Q: What chemical problem does this site pose for a binder?

A: The target, a HEPN domain-containing protein from Cyclobacteriaceae, presents aromatic rings among arginines and acidic loops. A binder has to cover those rings while accommodating both kinds of charge. All structures and verdicts on binding here are computed, and none has been checked by experiment.

Q: The target sequence is: MENLKNPILDKADNFFYAAKDELCRPEEDVVAYSVCRNAYYAVVNYLGSFLGEHGVEFQEKDQVDDLLKQCRAIDGKFNTLNLSPMYRRADTEDPWMNIDMANDFIIMAENTRKVVSGN

The starting design, an 87-residue helical minibinder, is: MSEKQKKLEDAVEDFKIDLYDLEWDLKEAYEAIVKKVKRKAKEKGLGEEMEKLVKKADKKFDELMKQYRKERKQIISDLRKEVKKAQ

The predicted pose of the binder on its target:
């Protein structure tokens, strides 16, 4: 009987709920960069958990656009995700994160969680 | 490309990602510090004064981040050149 802990999915959930907890603080206390960073790594680990279930190795440093591409190659349900605001580039300035971006990042993480869960 | 060169290129890419994460860490820490300072100033009735000082600090921090990104790009470029020289 298998009662396997899924540490990748647990890690993704930890990041996701850490992002939500930060955003729920009084607005003057919310650190938008913390929300965005946690939501970003939630997405990485949600996509990674799906890849792991299909025998595809990933590294936590793999970029979101590459991970999403691999997920889409396995299952078309990932075509519904728009994660382009999370794509990082070596040669460009990162925008300043604000509350609007923090909300957008949480929505992306929630959508990714729903797609990975089979919904 | 040799197996050694592939491994070195992968290591440089990992380092690049770590340098991107460092930028996020710095911006996260800066924002957290600024919010704490603003709250303490507001509790002392100095909220408007502190807001003006923070605007000046924000401009300086932006300048530092631009310089960091420029140096980061140069560091990665230099490392890639050294990897290509390794046989």
């Amino acid at each position: 009987m298998e009662n396997l802990k899924n540490p990748i999915l647990d890690k993704a959930d930890n990041f996701f709920y850490a992002a939500k907890d930060e955003l729920c603080r009084p607005e003057e206390d919310v650190v938008a960069y913390s929300v965005c960073r946690n939501a970003y790594y939630a997405v990485v680990n949600y996509l990674g958990s799906f890849l792991g279930e299909h025998g595809v190795e990933f590294q936590e440093k793999d970029q979101v656009d590459d991970l999403l591409k691999q997920c889409r190659a396995i299952d078309g349900k990932f075509n519904t995700l728009n994660l382009s605001p999370m794509y990082r580039r070596a040669d460009t300035e990162d925008p300043w994160m604000n509350i609007d971006m923090a909300n957008d990042f949480i929505i992306m993480a929630e959508n990714t969680r729903k797609v990975v869960s089979g919904n | 490309m040799s197996e050694k060169q592939k491994k070195l290129e992968d290591a440089v890419e990992d380092f690049k990602i770590d340098l991107y994460d460092l930028e996020w860490d710095l911006k996260e820490a800066y924002e957290a510090i600024v919010k704490k300072v603003k709250r303490k100033a507001k509790e002392k009735g100095l909220g408007e004064e502190m807001e003006k000082l923070v605007k000046k600090a924000d401009k300086k921090f932006d300048e530092l981040m631009k310089q960091y990104r420029k140096e980061r790009k140069q560091i990665i470029s230099d490392l890639r050149k050294e990897v290509k020289k390794a046989q």

What happens with Y20→N, D21→W and E31→W, all in the binder's first helix?

A: This mutant is predicted to diminish binding greatly. Originally, Y20 hydrogen-bonds to the backbone of target residues R89 to D91, D21 pairs with target R88, and E31 bonds to the backbone of target A32 and Y33. Three polar attachments change together, and no reliable pose emerges to show which matters most.

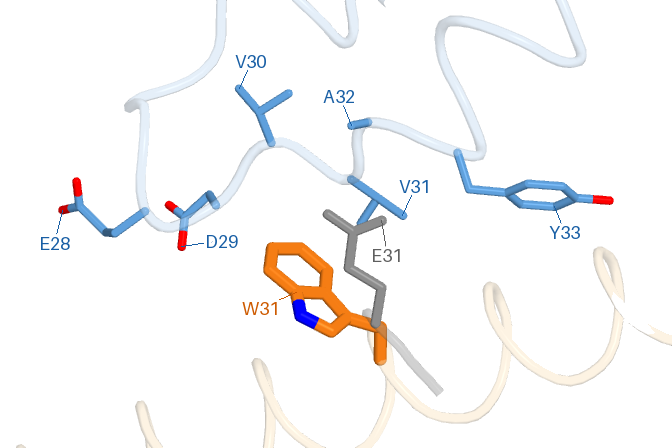
Binder E31→W near target V31, A32 and Y33, with the old side chain gray, the new one orange and target residues blue. The close-ups each come from a single predicted structure, whose polar contacts are dashed; the description keeps to bonds found in a majority of the models.

Q: And K27→G alone, in the same helix?

A: It is inferior by the score to the incumbent, the best design so far. The lysine lies against target Y33 and W96, and glycine has no side chain to cover those rings. Lost packing or a floppier helix could be responsible, but the mutant's placement is uncertain.

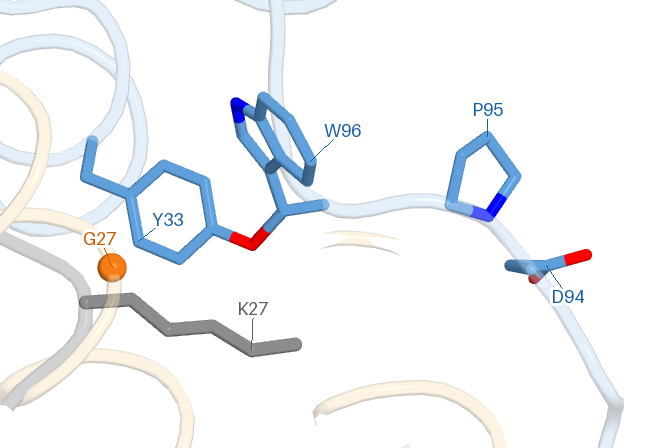
Binder K27→G beside target Y33 and W96.

Q: How about D21→L and E31→K, with K73→N in the second helix?

A: The combination is far inferior by the score. Leucine cannot keep the salt bridge to target R88, and lysine cannot accept hydrogen bonds from the target backbone as glutamate can. Binder K73 only grazes target D91, so the other two are likelier causes, though there is no dependable pose to confirm it.

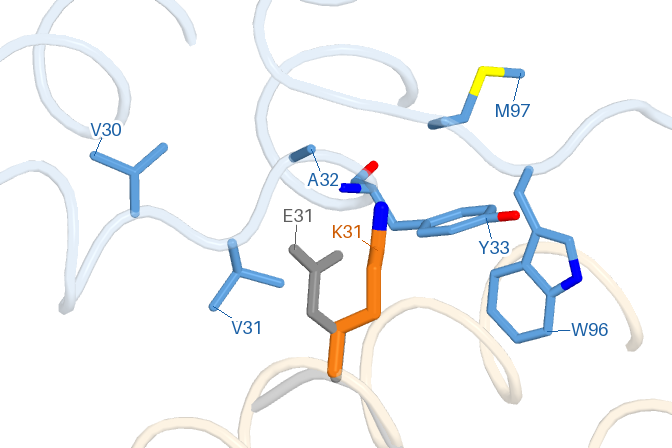
Binder E31→K, overlaid on the earlier design's pose, near target V31, A32 and Y33.

Q: What does A11→E do, early in the first helix?

A: Predicted binding is essentially unchanged, and the incumbent stays. Neither alanine nor glutamate makes lasting contact with the target, so the added charge seems to have nothing to act on.

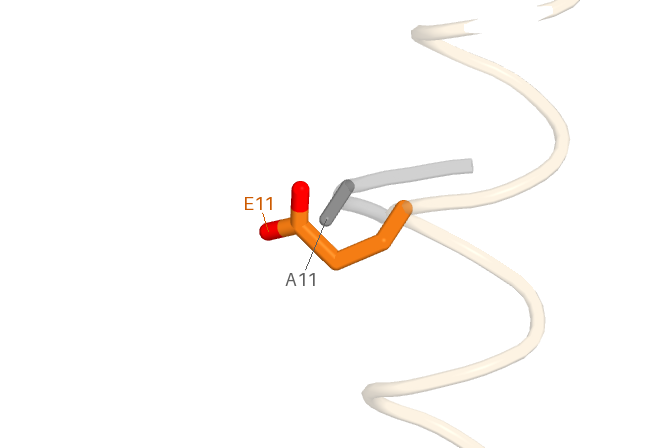
Binder A11→E, with no target residue close enough to draw.

Q: What about E28→F, A32→I and K73→F?

A: Predicted binding falls steeply. Binder E28 rests on target Y33 and S34, hydrogen-bonds to S34 and forms a salt bridge with R37. Phenylalanine can supply neither polar link, and isoleucine adds bulk where binder A32 meets target V31. Without a trustworthy pose, these remain possible explanations.

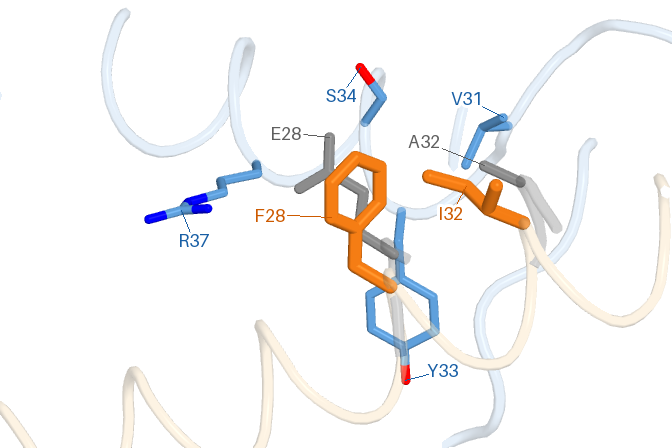
Binder E28→F and A32→I near target V31, Y33, S34 and R37.

Q: How do D18→E, Y20→V and E23→S fare?

A: They are predicted to diminish binding. Binder position 18 keeps the charge that pairs with target K61, and serine removes an acid near target D94, but valine gives up the tyrosine's hydrogen bonds to the target's R89 loop. The mutant cannot be placed with confidence, so the balance is unclear.

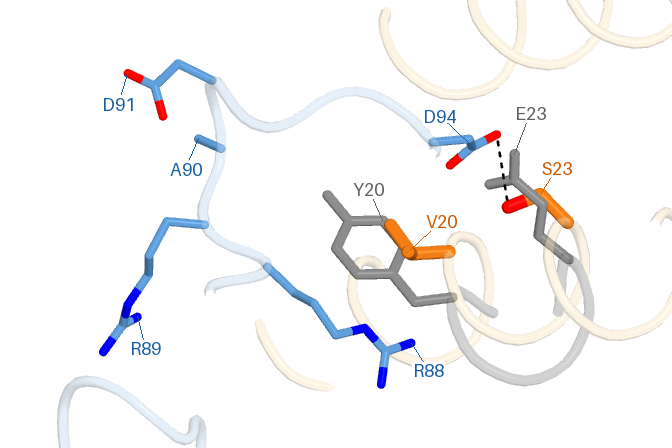
Binder Y20→V and E23→S near target R88, R89, A90, D91 and D94.

Q: And D25→T, E28→A and R39→E?

A: By the score, this mutant is much inferior. It removes both binder acids that pair with target R37, and reverses a charge that pairs with target D29 but lies near target R25. Leaving R37 without those partners is a plausible cost, although the bound arrangement is unresolved.

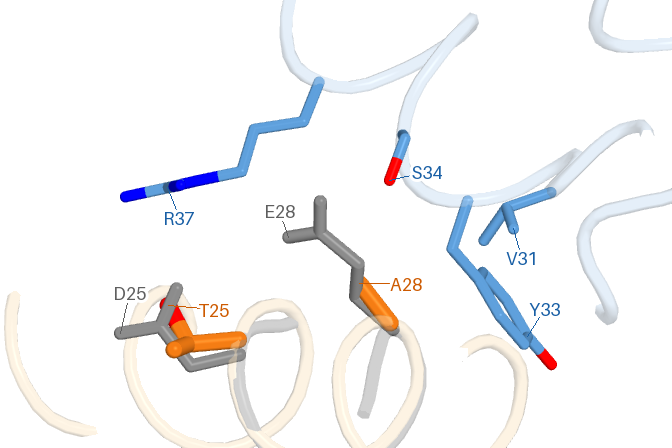
Binder E28→A and D25→T near target Y33, S34 and R37.

Q: What comes of K35→R, R39→Y, F61→D and K66→H, spread over both helices?

A: A large drop in binding is predicted. In the incumbent, K35 bonds to the backbone of target E27 and V30, R39 pairs with target D29, and F61 leans on target W96, while K66 hardly reaches the target. Aspartate seems a poor neighbor for a tryptophan ring, but no credible pose separates the effects.

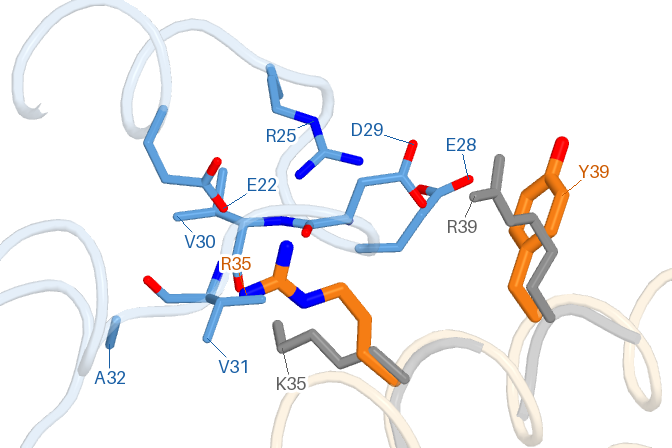
Binder K35→R and R39→Y, overlaid on the earlier design's pose, near target R25, D29 and V30.

Q: What about D18→E, K27→H, E31→R and F61→Y?

A: The mutant scores as far inferior. Binder positions 27 and 61 both border target W96, and both change shape. At binder position 31, a hydrogen-bond donor replaces an acceptor facing the backbone of target A32 and Y33. That may be a mismatch, though the modelled placement is too uncertain to tell.

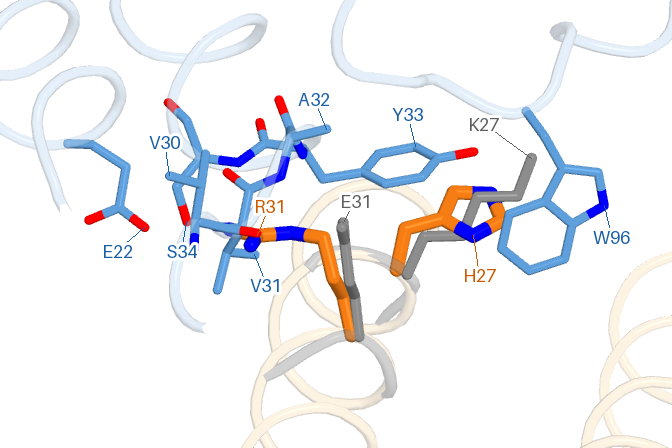
Binder E31→R and K27→H, overlaid on the earlier design's pose, near target A32, Y33 and W96.

Q: And Y20→E, K27→G, E31→Q and D62→R?

A: Together they are predicted to boost binding greatly, and this mutant becomes the incumbent. Binder E20 trades the tyrosine's backbone bonds for a salt bridge to target R88. Q31 keeps the bonds to target A32 and Y33 and adds one to the backbone of target M97, plausibly because an amide both donates and accepts. In the second helix, R62 still lies on target W96 and now pairs with target D94. G27 scarcely meets target Y33 and is unfavorable alone, so it may be a passenger or may suit its new neighbors. No single substitution can take the credit.

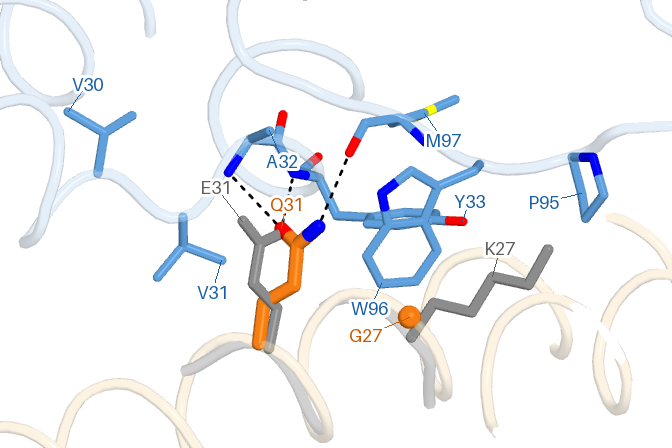
Binder E31→Q and K27→G near target A32, Y33, W96 and M97.

Q: What does E28→A do by itself in this incumbent?

A: It is predicted to diminish binding sharply. Alanine only brushes target V31, Y33 and S34, losing the glutamate's hydrogen bond to S34 and its salt bridge to R37. Binder E13 also parts from target R89. As a lone substitution, this is good evidence that binder E28 is an anchor.

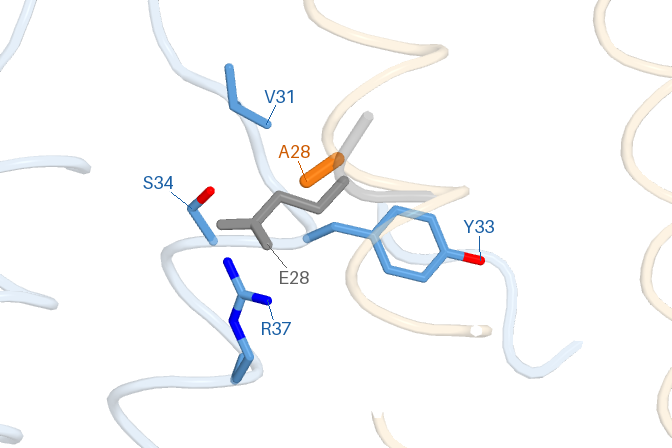
Binder E28→A beside target V31, Y33, S34 and R37.

Q: What about I17→H, in the first helix?

A: It is superior by the score and is carried forward. The isoleucine makes only glancing contact with target K61, Q63 and R88, whereas histidine settles against target Y41 and K61. A flat, polar ring probably fits this partly charged spot better. The salt bridges also rearrange: binder D21 switches from target R88 to R37, while binder E20 loses its bridge to R88.

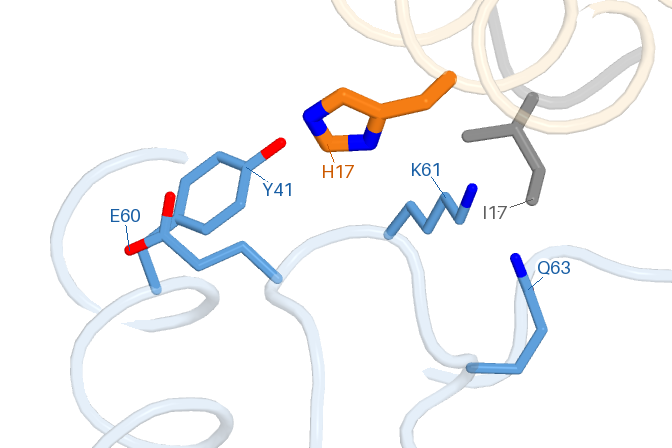
Binder I17→H near target Y41, K61 and Q63.

Q: How do G27→R, E28→D and K66→E turn out?

A: Predicted binding is greatly diminished, and no firm pose results. Aspartate keeps the charge at binder position 28 but may be too short to reach both target S34 and R37. Meanwhile, arginine adds bulk beside target Y33, and glutamate brings an acid to where binder K66 rests on target D94 and P95. Any of the three could contribute.

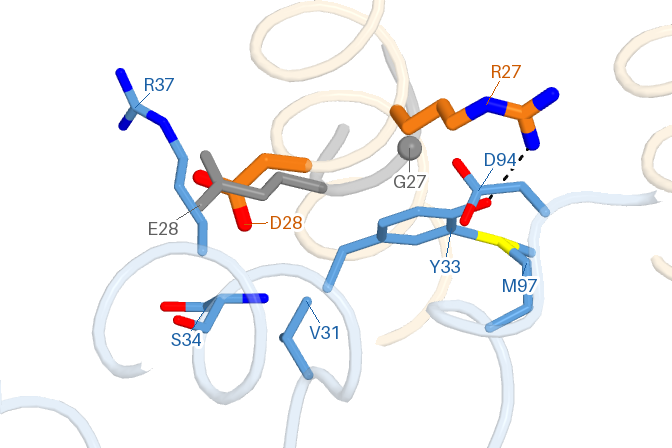
Binder E28→D and G27→R near target Y33, S34, R37 and D94.

Q: And K16→Q, D21→Q and K73→L?

A: This set is predicted to boost binding, giving a new incumbent. Binder Q16 lies against target R89, where the lysine only skimmed target Q63. L73 keeps the contact with target D91 and also reaches R89, so removing two positive charges may ease the approach to that arginine. Binder Q21 exchanges a salt bridge to target R37 for a hydrogen bond and keeps its bond to target Y41. Binder M65 also comes to rest on target Y33 and W96. The gain belongs to the group.

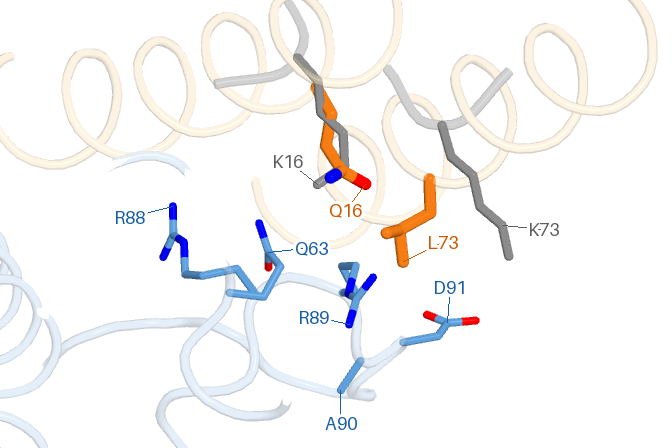
Binder K73→L and K16→Q near target Q63, R89 and D91.

Q: What happens with H17→N, E23→F, R62→H and K66→Y?

A: The result is inferior by the score. Binder N17 still meets target K61, and Y66 keeps target E93 but loses P95. F23 packs against target Y33 and R88 in place of a salt bridge to R88, while H62 swaps the salt bridge to target D94 for a backbone hydrogen bond. The new contacts apparently do not repay those two charge pairs.

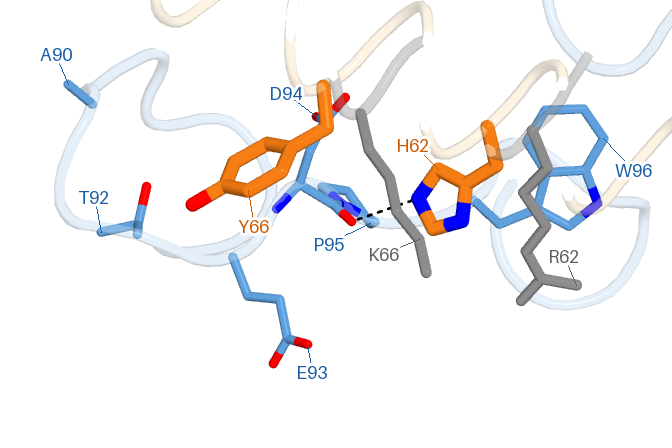
Binder R62→H and K66→Y near target E93, D94, P95 and W96.

Q: What does D25→S do alone?

A: Predicted binding holds about level, so the incumbent is retained. Serine hydrogen-bonds to target R37 where aspartate forms a salt bridge. With binder E28 still present, a second charge for that arginine appears dispensable.

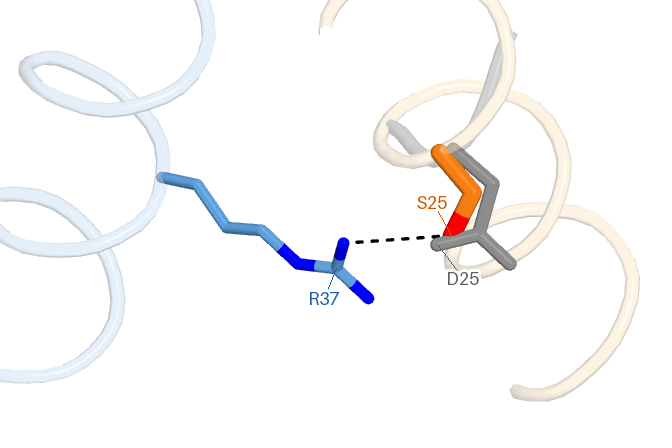
Binder D25→S beside target R37.

Q: How about Q16→K, E23→I, K59→E and R62→L?

A: They are predicted to diminish binding substantially. Binder K16 leaves target R89, I23 cannot pair with target R88, and L62 keeps target W96 but loses the bridge to D94. Binder position 59 has no persistent contact either way. The same two salt bridges vanish as in the mutant carrying E23→F and R62→H, which suggests they matter without isolating either.

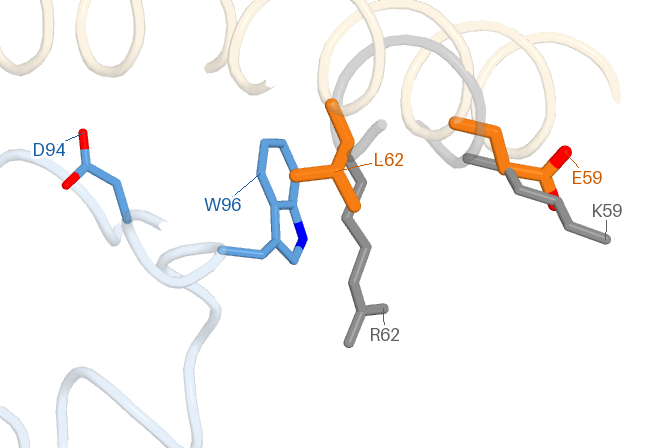
Binder R62→L and K59→E, with target D94 and W96.

Q: And E23→Q, W24→E and R69→I?

A: By the score, this mutant is markedly inferior, and its position on the target is doubtful. Binder W24 nestles among target Y33, C36, R37, Y40, R88 and M97, a broad surface that glutamate is unlikely to cover. Binder Q23 also lacks the charge to pair with target R88, and I69 cannot keep the arginine's bond to the backbone of target A90. Losing the tryptophan is a likely cause, but it is not tested alone.

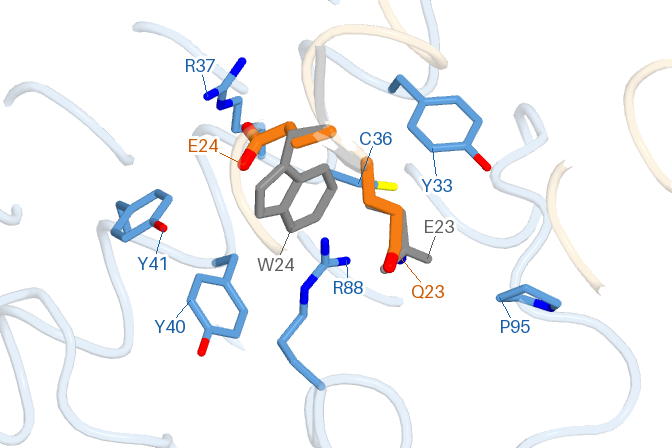
Binder W24→E and E23→Q, overlaid on the earlier design's pose, near target Y33, R37, Y40 and R88.

Q: Which design is best overall?

A: It is the one carrying K16→Q, I17→H, Y20→E, D21→Q, K27→G, E31→Q, D62→R and K73→L. It is far superior to the start by the score, and its interface is confidently predicted.

Its sequence is: MSEKQKKLEDAVEDFQHDLEQLEWDLGEAYQAIVKKVKRKAKEKGLGEEMEKLVKKADKKFRELMKQYRKERLQIISDLRKEVKKAQ

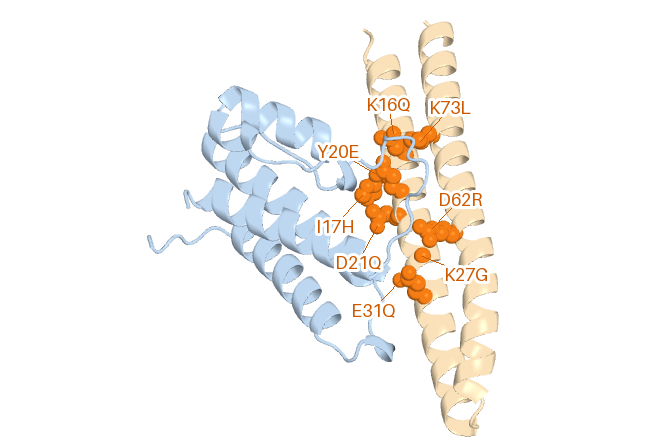
The final complex, with the target pale blue, the binder pale orange and side chains that differ from the start as orange spheres.

Q: What does this target want from a binder?

A: The predictions favor a first helix with glutamate at 28, reaching target S34 and R37, and tryptophan at 24, covering the patch around target Y33 and Y40. Histidine is preferred to isoleucine at binder position 17, by target K61, while either aspartate or serine serves at 25.

Evidence from grouped substitutions favors binder glutamines at 21, for target R37 and Y41, and at 31, for the target backbone. It also favors glutamates at binder positions 20 and 23 by target R88, and neutral side chains at 16 and 73 by target R89. On the binder's second helix, F61 and M65 cover target W96, and arginine at 62 both touches that ring and pairs with target D94.

The predictions argue most directly against trimming binder E28. More tentatively, they disfavor bulky or positive residues at binder position 31, acids in place of the aromatics at 24 and 61, and giving up the salt bridges at 23 and 62 for packing alone.